The target is a TetR family transcriptional regulator from Bacillota.

Target sequence: MQTNRKNVSKEIIIETTLRLIEEKGGIKDVNLREIAKNIGCAHTNLYNYFNSLDEIFWEALGQVLLKMIDYVDVNLAYETDPEEKLYLALSNIIDFSMDHPGWYRLIWLEAIDGTPSSEVNEILHLPTRGFNAMLIKLSNNKLSEERANLIGDILMTYLHGELCKWINNRSFKNSRSETKMSVFSNLKYLYKLLIQREEDKA

Starting binder: MKFRELYKLKSKIKNKESLMKITKELKKKTNGEDSEFVDSAEEAIKNSGNGKSFVYLFFFFIFFFGDDELRELFYEIIKKL

In silico complex, binder last:
């Protein structure tokens, strides 16, 4: 009695794809034949669920973004100081990115043809919305959504610049911990400068 | 609870009025710091624009800054909508 080895679903296809992207460090060596082989089905069966490899990549991107948001929440409940919560959230984003370079490339660096579904497109905006909410909360609702978006964009753009250097072996620090410590220190510095400017504008 | 599970319920919140009703229910069932937190989140909603951003603002306030009890209570209230 064969049981579940040949059960195919959208969820199994997406999960297998994410595992392969992680193992291969990006999407370039991930194709329909490899995905089907790892599931144990004919690659033509994948077309019962998706119209293209690019559609699979878009859906995988949406799922990994949700995983990242869940990861950002790790241990946040135990930190009661709001500013330290922000710092812990930033630390978790750095760890997630450094631990999952293939997923980082899928989210931010890989070109994917076609367009995402409306649901995936909404998910694409969640990291920005979550970070803006954190900044607004920390300001005791004093930051407008517009100002939070500007400050958040500056901080996240700096972070992405440093993560791109790390992911592509262009960070010339010798270790993961040295790199993380430097990036984190600069994020704190930028945050304090940007928030101090807001407090001084009275 | 994972953000993904809460996110599945977002479509049940159709406008600011619906969300304000949820915050009133939350305030009835909370006290102390949780009730003060709900007040702060309610104020942020009142000050936000009319787009869909207020839903996500409140979701992320609850998810990142709320304790486990508040998150569960929020989930149960939305689920009944």

All structures and outcomes here are computed, with a predicted score standing in for laboratory measurement.

## Step 1: Positions 40 and 57

What do p.Ser40Asp and p.Leu57Ile do to the starting binder? Its rank is essentially unchanged, so it remains the baseline. Asp40 keeps the backbone hydrogen bond to target Asn141 but loses serine's additional bond there. Branched Ile57 lies against target Glu145 instead of Ala133, which binder Phe60 also stops touching.

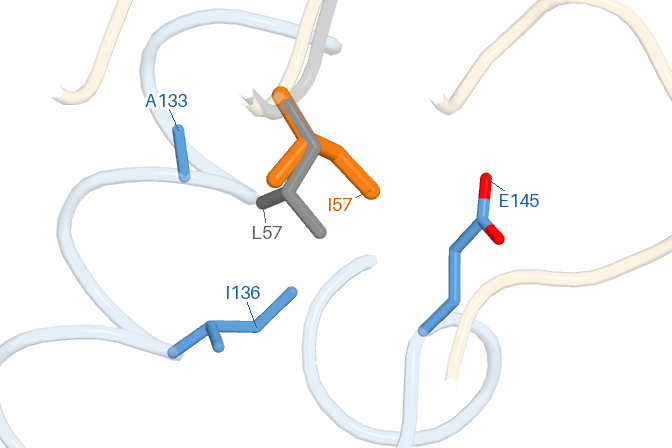
Binder edit p.Leu57Ile near target Ala133, Ile136 and Glu145, with the old side chain gray, the new one orange and target residues blue. Dashes in these pictures mark polar contacts in a single prediction; the text goes by what most predictions agree on, which may be fewer bonds.

## Step 2: Position 60

How does p.Phe60Asn fare? It is far inferior by the score, with no reliable placement on the target. In the binder's fourth helix, Phe60 covers target Leu126, Arg129, Gly130 and Ala133. Glycine and alanine leave room for a broad ring, and small, polar asparagine probably cannot fill that space.

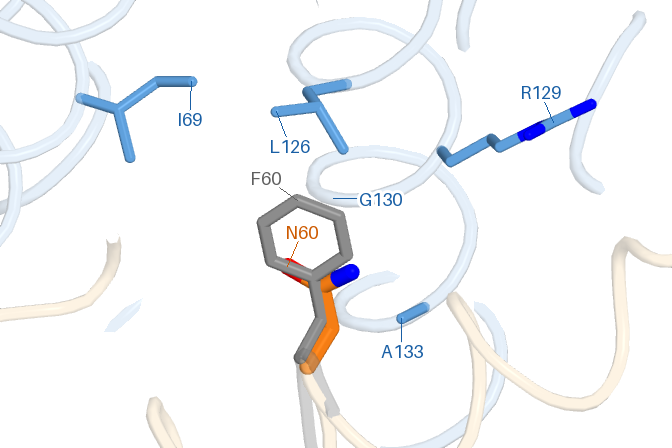
Binder edit p.Phe60Asn beside target Leu126, Arg129, Gly130 and Ala133.

## Step 3: Along helix 4

What follows from p.Tyr56Gln, p.Phe61Gln and p.Phe65Ser? The modelled interface deteriorates sharply, and the binder's position becomes uncertain. In the baseline, Tyr56 hydrogen-bonds to target Glu122 and rests on Leu126 and Arg129. Binder Phe61 covers target Ala133, Ile136 and Lys137, while Phe65 meets Lys85, Met134 and Lys137. Losing so much aromatic surface is the likely cause, though the blame cannot be divided.

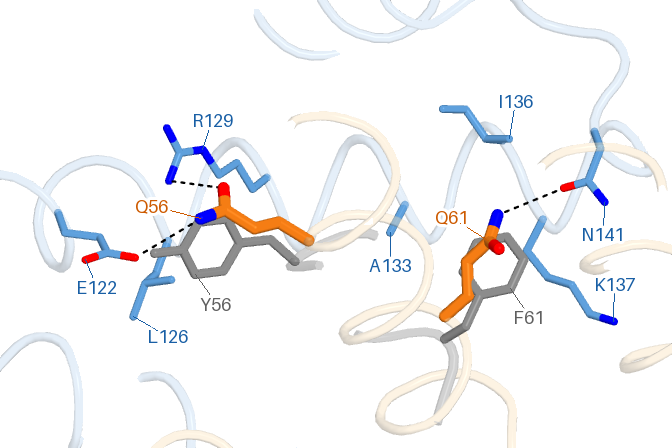
Binder edits p.Tyr56Gln and p.Phe61Gln near target Glu122, Leu126, Ala133 and Lys137.

## Step 4: Position 53

Where does p.Ser53Met place the design? It ranks lower, without a dependable binding geometry. Binder Ser53 hydrogen-bonds to target Glu145. Methionine has no hydroxyl to donate that bond, and its length may also crowd this polar spot.

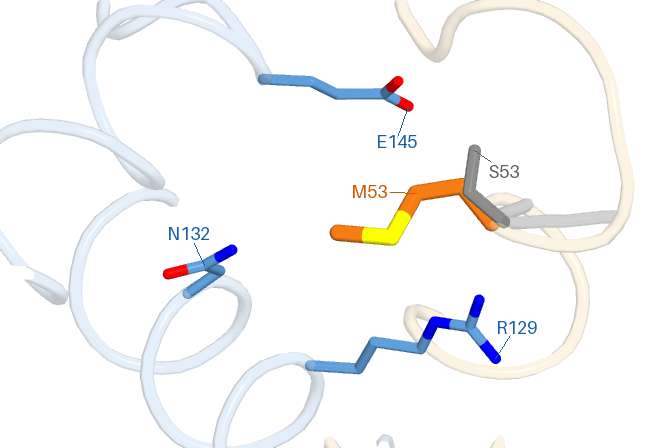
Binder edit p.Ser53Met with target Arg129, Asn132 and Glu145.

## Step 5: Positions 56 and 60

How do p.Tyr56Lys and p.Phe60Val compare with the baseline? The variant ranks much lower and cannot be placed with confidence. Both original rings rest on target Leu126 and Arg129. Lysine could in principle pair with target Glu122, and valine is still hydrophobic, but together they probably cover too little of this surface.

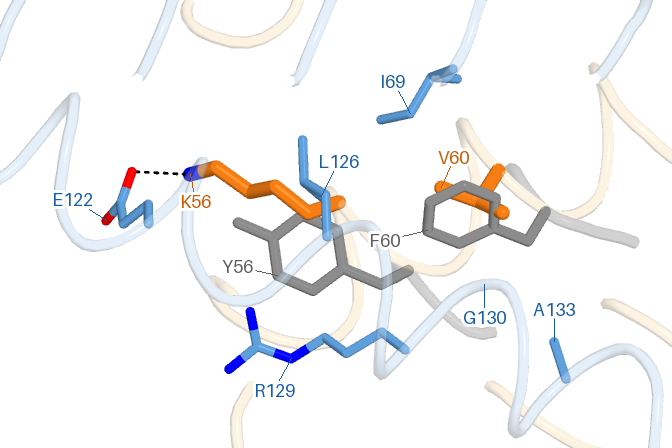
Binder edits p.Phe60Val and p.Tyr56Lys around target Glu122, Leu126, Arg129 and Gly130.

## Step 6: Helices 3 and 4

What is the effect of p.Phe37Arg, p.Ala44Gly and p.Phe64Leu? The design is inferior by the score, and its pose is unresolved. Binder Phe37 lies against target Lys137, which arginine might repel. Ala44 only grazes target Asn141, but glycine can loosen a helix. Leucine offers less surface than Phe64 to target Val72, Leu76, Gly130 and Met134. Any of these could contribute.

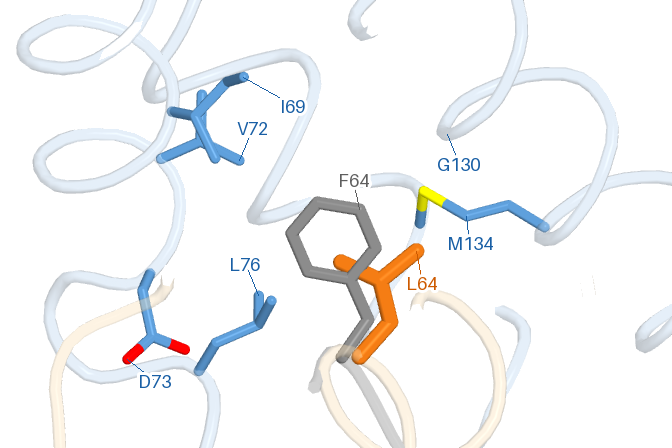
Binder edit p.Phe64Leu among target Val72, Leu76, Gly130 and Met134.

## Step 7: Position 57

What happens with p.Leu57Ala alone? The modelled interface deteriorates greatly, leaving no trustworthy pose. Binder Leu57 sits against target Ala133, a modest contact for so large an effect. Alanine may leave a gap there or weaken the binder's own packing.

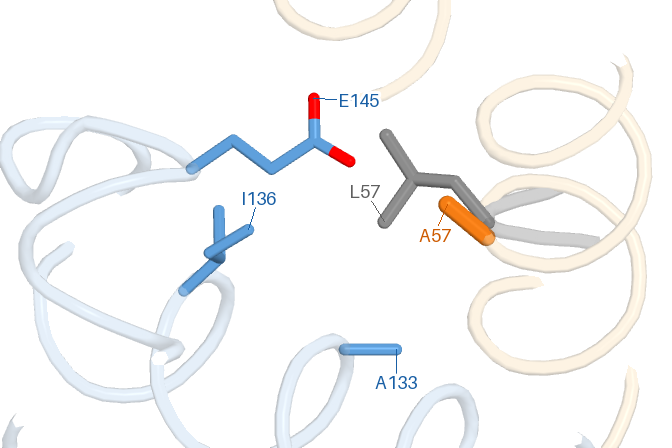
Binder edit p.Leu57Ala facing target Ala133, Ile136 and Glu145.

## Step 8: A loop residue

How does the binder respond to p.Ser48Ile? It ranks higher and becomes the baseline. Ser48 hardly reaches target Glu145, whereas isoleucine settles against it, plausibly because even glutamate has carbon atoms that a nonpolar group can cover. Elsewhere, binder Tyr7 gains packing and a hydrogen bond with target Glu119, while binder Phe3 leaves target Leu66.

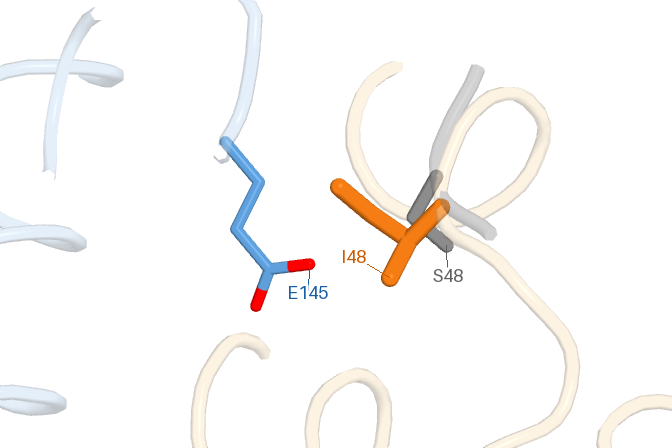
Binder edit p.Ser48Ile next to target Glu145.

## Step 9: Positions 2, 40 and 57

What comes of p.Lys2Glu, p.Ser40Asn and p.Leu57Asp? The result is far inferior by the score, with no credible docking. Glu2 would bring a like charge toward target Asp70, and Asn40 may disturb the hydrogen bonds to target Asn141. Asp57 puts a charge where leucine touches target Ala133 and Ile136. Burying that charge would be costly, but this step does not isolate it.

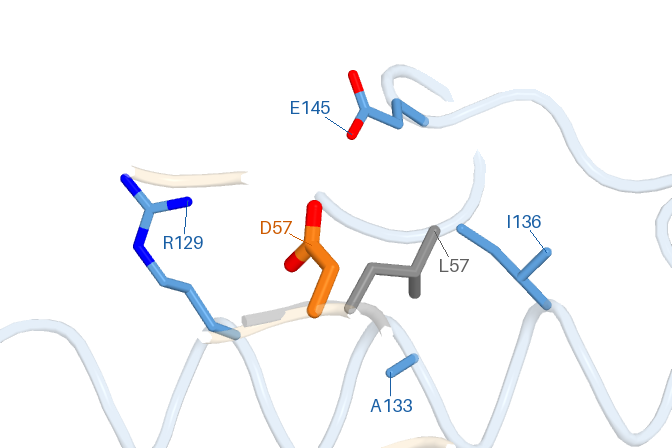
Binder edit p.Leu57Asp near target Arg129, Ala133, Ile136 and Glu145.

## Step 10: Helices 1 and 4

How do p.Lys10Arg, p.Leu57Trp, p.Phe61Lys and p.Phe64Met work together? The design ranks far lower, and its orientation is uncertain. Arginine could preserve Lys10's salt bridge to target Glu119, so suspicion falls more on helix 4. Trp57 may crowd target Ala133 and Ile136, Lys61 brings positive charge toward target Lys137, and flexible Met64 replaces a ring against target Leu76 and Met134.

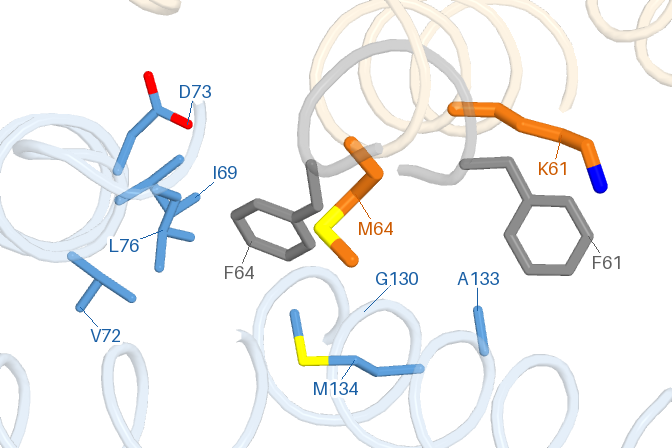
Binder edits p.Phe64Met and p.Phe61Lys with target Leu76, Gly130, Ala133 and Met134.

## Step 11: Position 7

What does p.Tyr7Phe change? The modelled interface improves, and the edit joins the baseline. Removing the hydroxyl in helix 1 costs the hydrogen bond to target Glu119, yet the ring keeps its packing on Glu119, Ile123 and Leu126 and adds Glu122. Binder Phe64 also gains contact with target Asp73. The ring's fit appears to matter more than the bond.

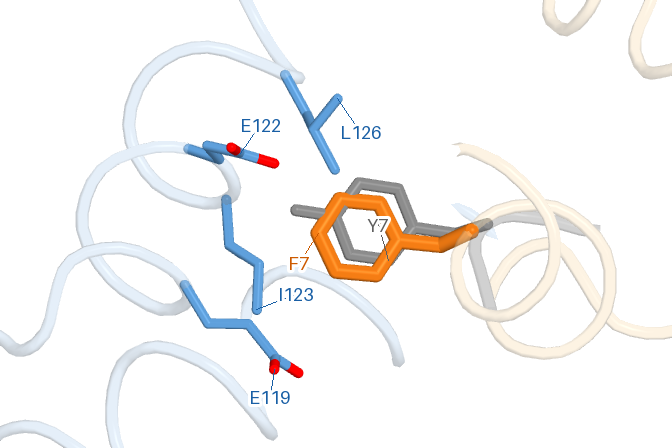
Binder edit p.Tyr7Phe against target Glu119, Glu122, Ile123 and Leu126.

## Step 12: Positions 3, 4, 40 and 60

Where do p.Phe3His, p.Arg4Leu, p.Ser40Thr and p.Phe60Tyr leave the binder? It is much inferior by the score, with no convincing pose. His3 and Tyr60 add polarity where both phenylalanines touch target Ile69 and Leu126, which may be unfavorable. The changes at Arg4, against target Leu66, and Ser40, bonded to target Asn141, could also contribute.

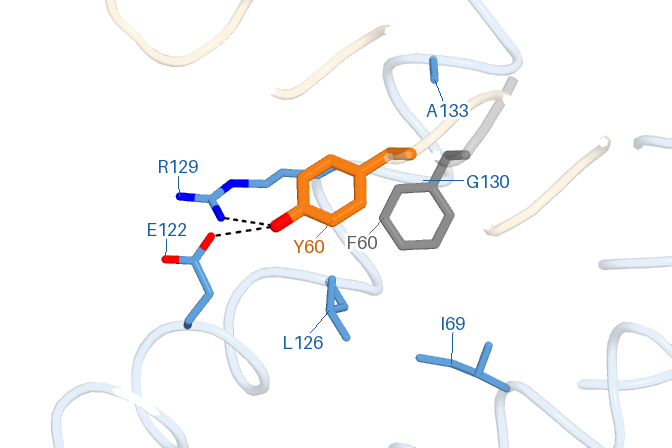
Binder edit p.Phe60Tyr near target Ile69, Leu126, Arg129 and Gly130.

## Step 13: Positions 11 and 57

What results from pairing p.Ser11Arg with p.Leu57Ile? The pair ranks higher, and both edits carry forward. Ser11 has no lasting target contact, but arginine reaches target Glu122 for a salt bridge, while binder Lys52 loses its own bridge to that residue. Ile57 keeps target Ala133 and adds Arg129, Asn132 and Glu145. The same isoleucine brings no net gain in step 1, with a different partner edit and baseline, so it cannot simply take the credit.

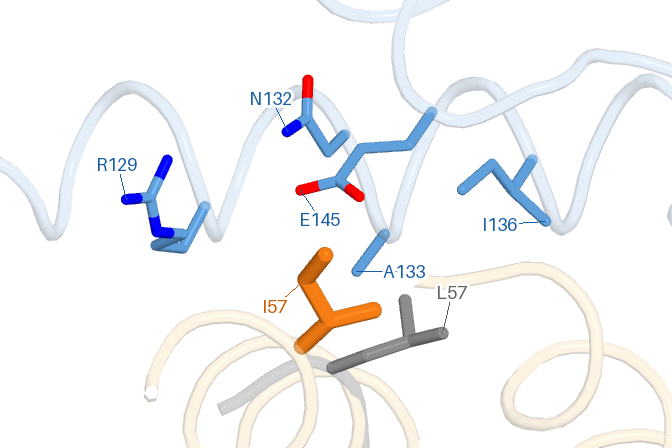
Binder edit p.Leu57Ile with target Arg129, Asn132, Ala133 and Glu145.

## Step 14: Positions 4, 7, 48 and 64

How does the design fare with p.Arg4Met, p.Phe7Trp, p.Ile48Leu and p.Phe64His? The modelled interface deteriorates markedly. Met4 keeps target Leu66 but loses arginine's bonds to Gln63 and Asp70. Trp7 loses target Glu119 and Ile123, and binder Arg11's salt bridge disappears, while Leu48 still touches target Glu145. His64 gains a hydrogen bond to target Asp73 but gives up Val72, Gly130 and Met134. The new bond apparently cannot offset the combined losses.

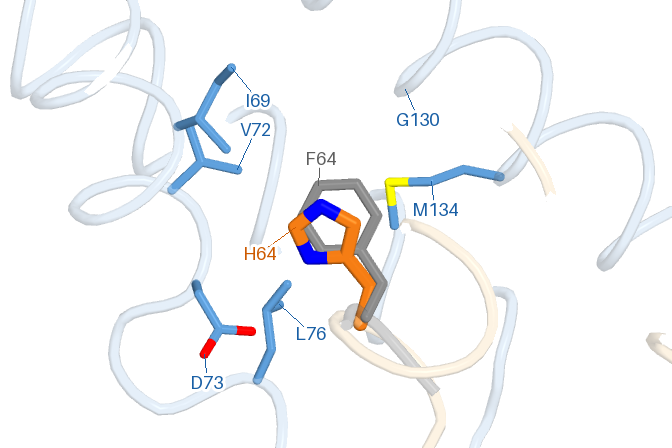
Binder edit p.Phe64His beside target Val72, Asp73, Leu76 and Met134.

## Step 15: Positions 11, 43, 60 and 63

What do p.Arg11Leu, p.Glu43Asp, p.Phe60Arg and p.Phe63Met produce? The variant ranks much lower and has no well-defined pose. Leu11 cannot form a salt bridge with target Glu122, and Arg60 introduces charge beside target Leu126 and Arg129, both plausible liabilities. The other edits affect lighter contacts: binder Glu43 brushes target Asn141, and binder Phe63 rests on target Asp73.

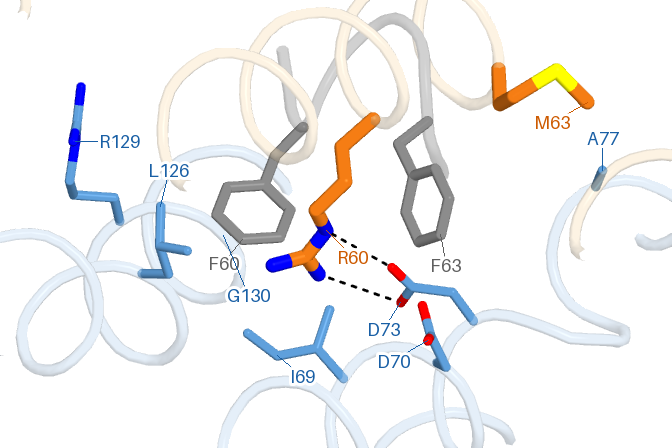
Binder edits p.Phe60Arg and p.Phe63Met near target Asp73, Leu126 and Arg129.

## Step 16: Positions 23, 49 and 63

How do p.Thr23Ile, p.Gly49Thr and p.Phe63His compare? The design is superior by the score and becomes the baseline. Neither Ile23 nor Thr49 touches the target consistently. His63 keeps the packing on target Asp73 and adds a hydrogen bond, an attractive explanation that remains unproven. The first helix's contacts also shift: binder Phe3 and Phe7 gain target Leu66, while Arg4 and Lys10 lose salt bridges to target Asp70 and Glu119, respectively.

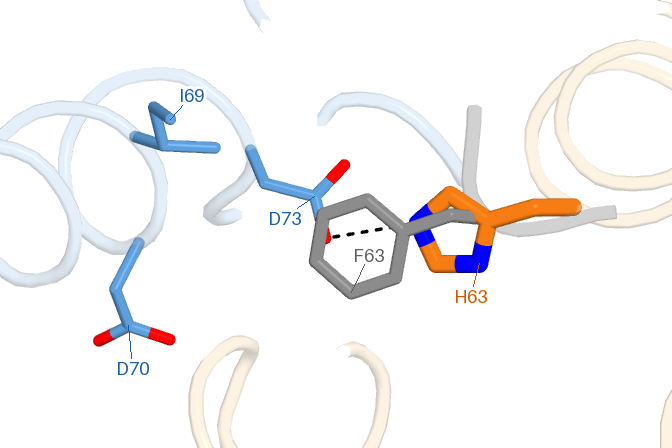
Binder edit p.Phe63His with target Ile69, Asp70 and Asp73.

## Step 17: Positions 56, 57, 60 and 64

What follows from p.Tyr56Arg, p.Ile57Asn, p.Phe60Asn and p.Phe64Met? The design is far inferior by the score, with no reliable placement. The original side chains cover the target helix from Glu122 to Met134, and their replacements remove rings and add polarity. Asn60 alone causes a large drop in step 2, so it may be enough here.

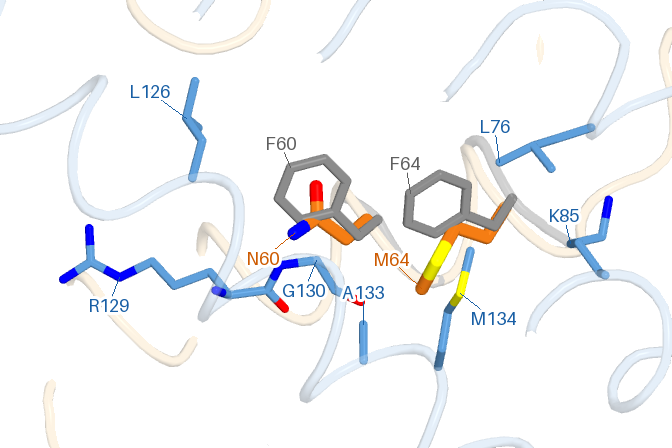
Binder edits p.Phe64Met and p.Phe60Asn, laid onto the baseline's pose, near target Leu76, Leu126, Gly130 and Met134.

## Step 18: Positions 4, 6, 10 and 64

What is the outcome of p.Arg4Ser, p.Leu6Ala, p.Lys10Val and p.Phe64Trp? The modelled interface improves, and all the edits are kept. Ser4 trades a hydrogen bond with target Gln63 for bonds to Asp70 and packing on Leu66. Ala6 and Val10 make no steady contact, so Lys10's salt bridge to target Glu122 is gone. Trp64 hydrogen-bonds to target Asp73 while, unlike His64, retaining Gly130 and Met134 along with Leu76. Its large ring with an NH donor seems well suited here, though no variant tests it alone.

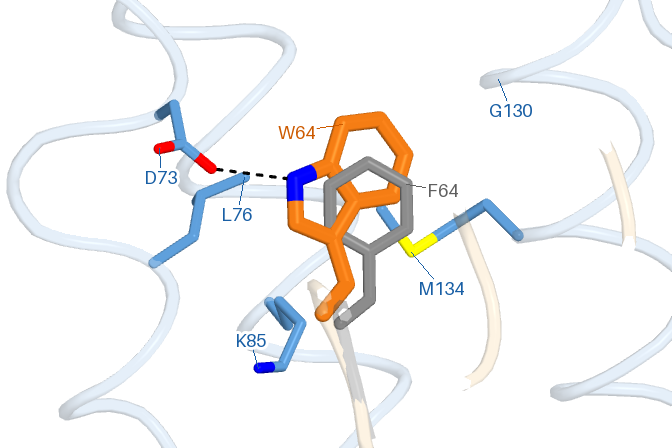
Binder edit p.Phe64Trp among target Asp73, Leu76, Gly130 and Met134.

## What the predictions favor

The step 18 design is the best overall, ranking far above the start with a confidently predicted interface.

Final binder: MKFSEAFKLVRKIKNKESLMKIIKELKKKTNGEDSEFVDSAEEAIKNITNGKSFVYIFFFFIHWFGDDELRELFYEIIKKL

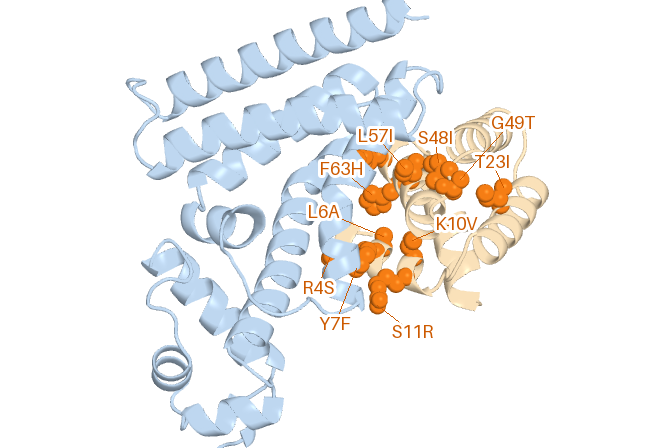
The final complex, with the target pale blue, the binder pale orange and side chains that differ from the start as orange spheres.

The predictions favor a hydrophobic face on binder helix 4. Phe60 covers target Leu126 and Gly130, and a substantial aliphatic residue at 57 meets target Ala133. Edits made singly support these two positions most directly. Aromatics at binder 56, 61, 64 and 65 extend the face, while Phe3 and Phe7 close over target Leu126 from helix 1.

Around this core, the favored design answers target acids with donors: Ser4 for Asp70, Arg11 for Glu122, Ser53 for Glu145, and His63 and Trp64 for Asp73. Binder Ser40 bonds to target Asn141. Not every acid needs a polar partner, since nonpolar Phe7 and Ile48 each improve the prediction on their own.

The predictions argue against shrinking binder position 57, replacing Ser53 with a long nonpolar side chain, putting small, polar or charged residues in place of the core rings at 56, 60, 61 and 65, and gaining a hydrogen bond at the expense of hydrophobic packing.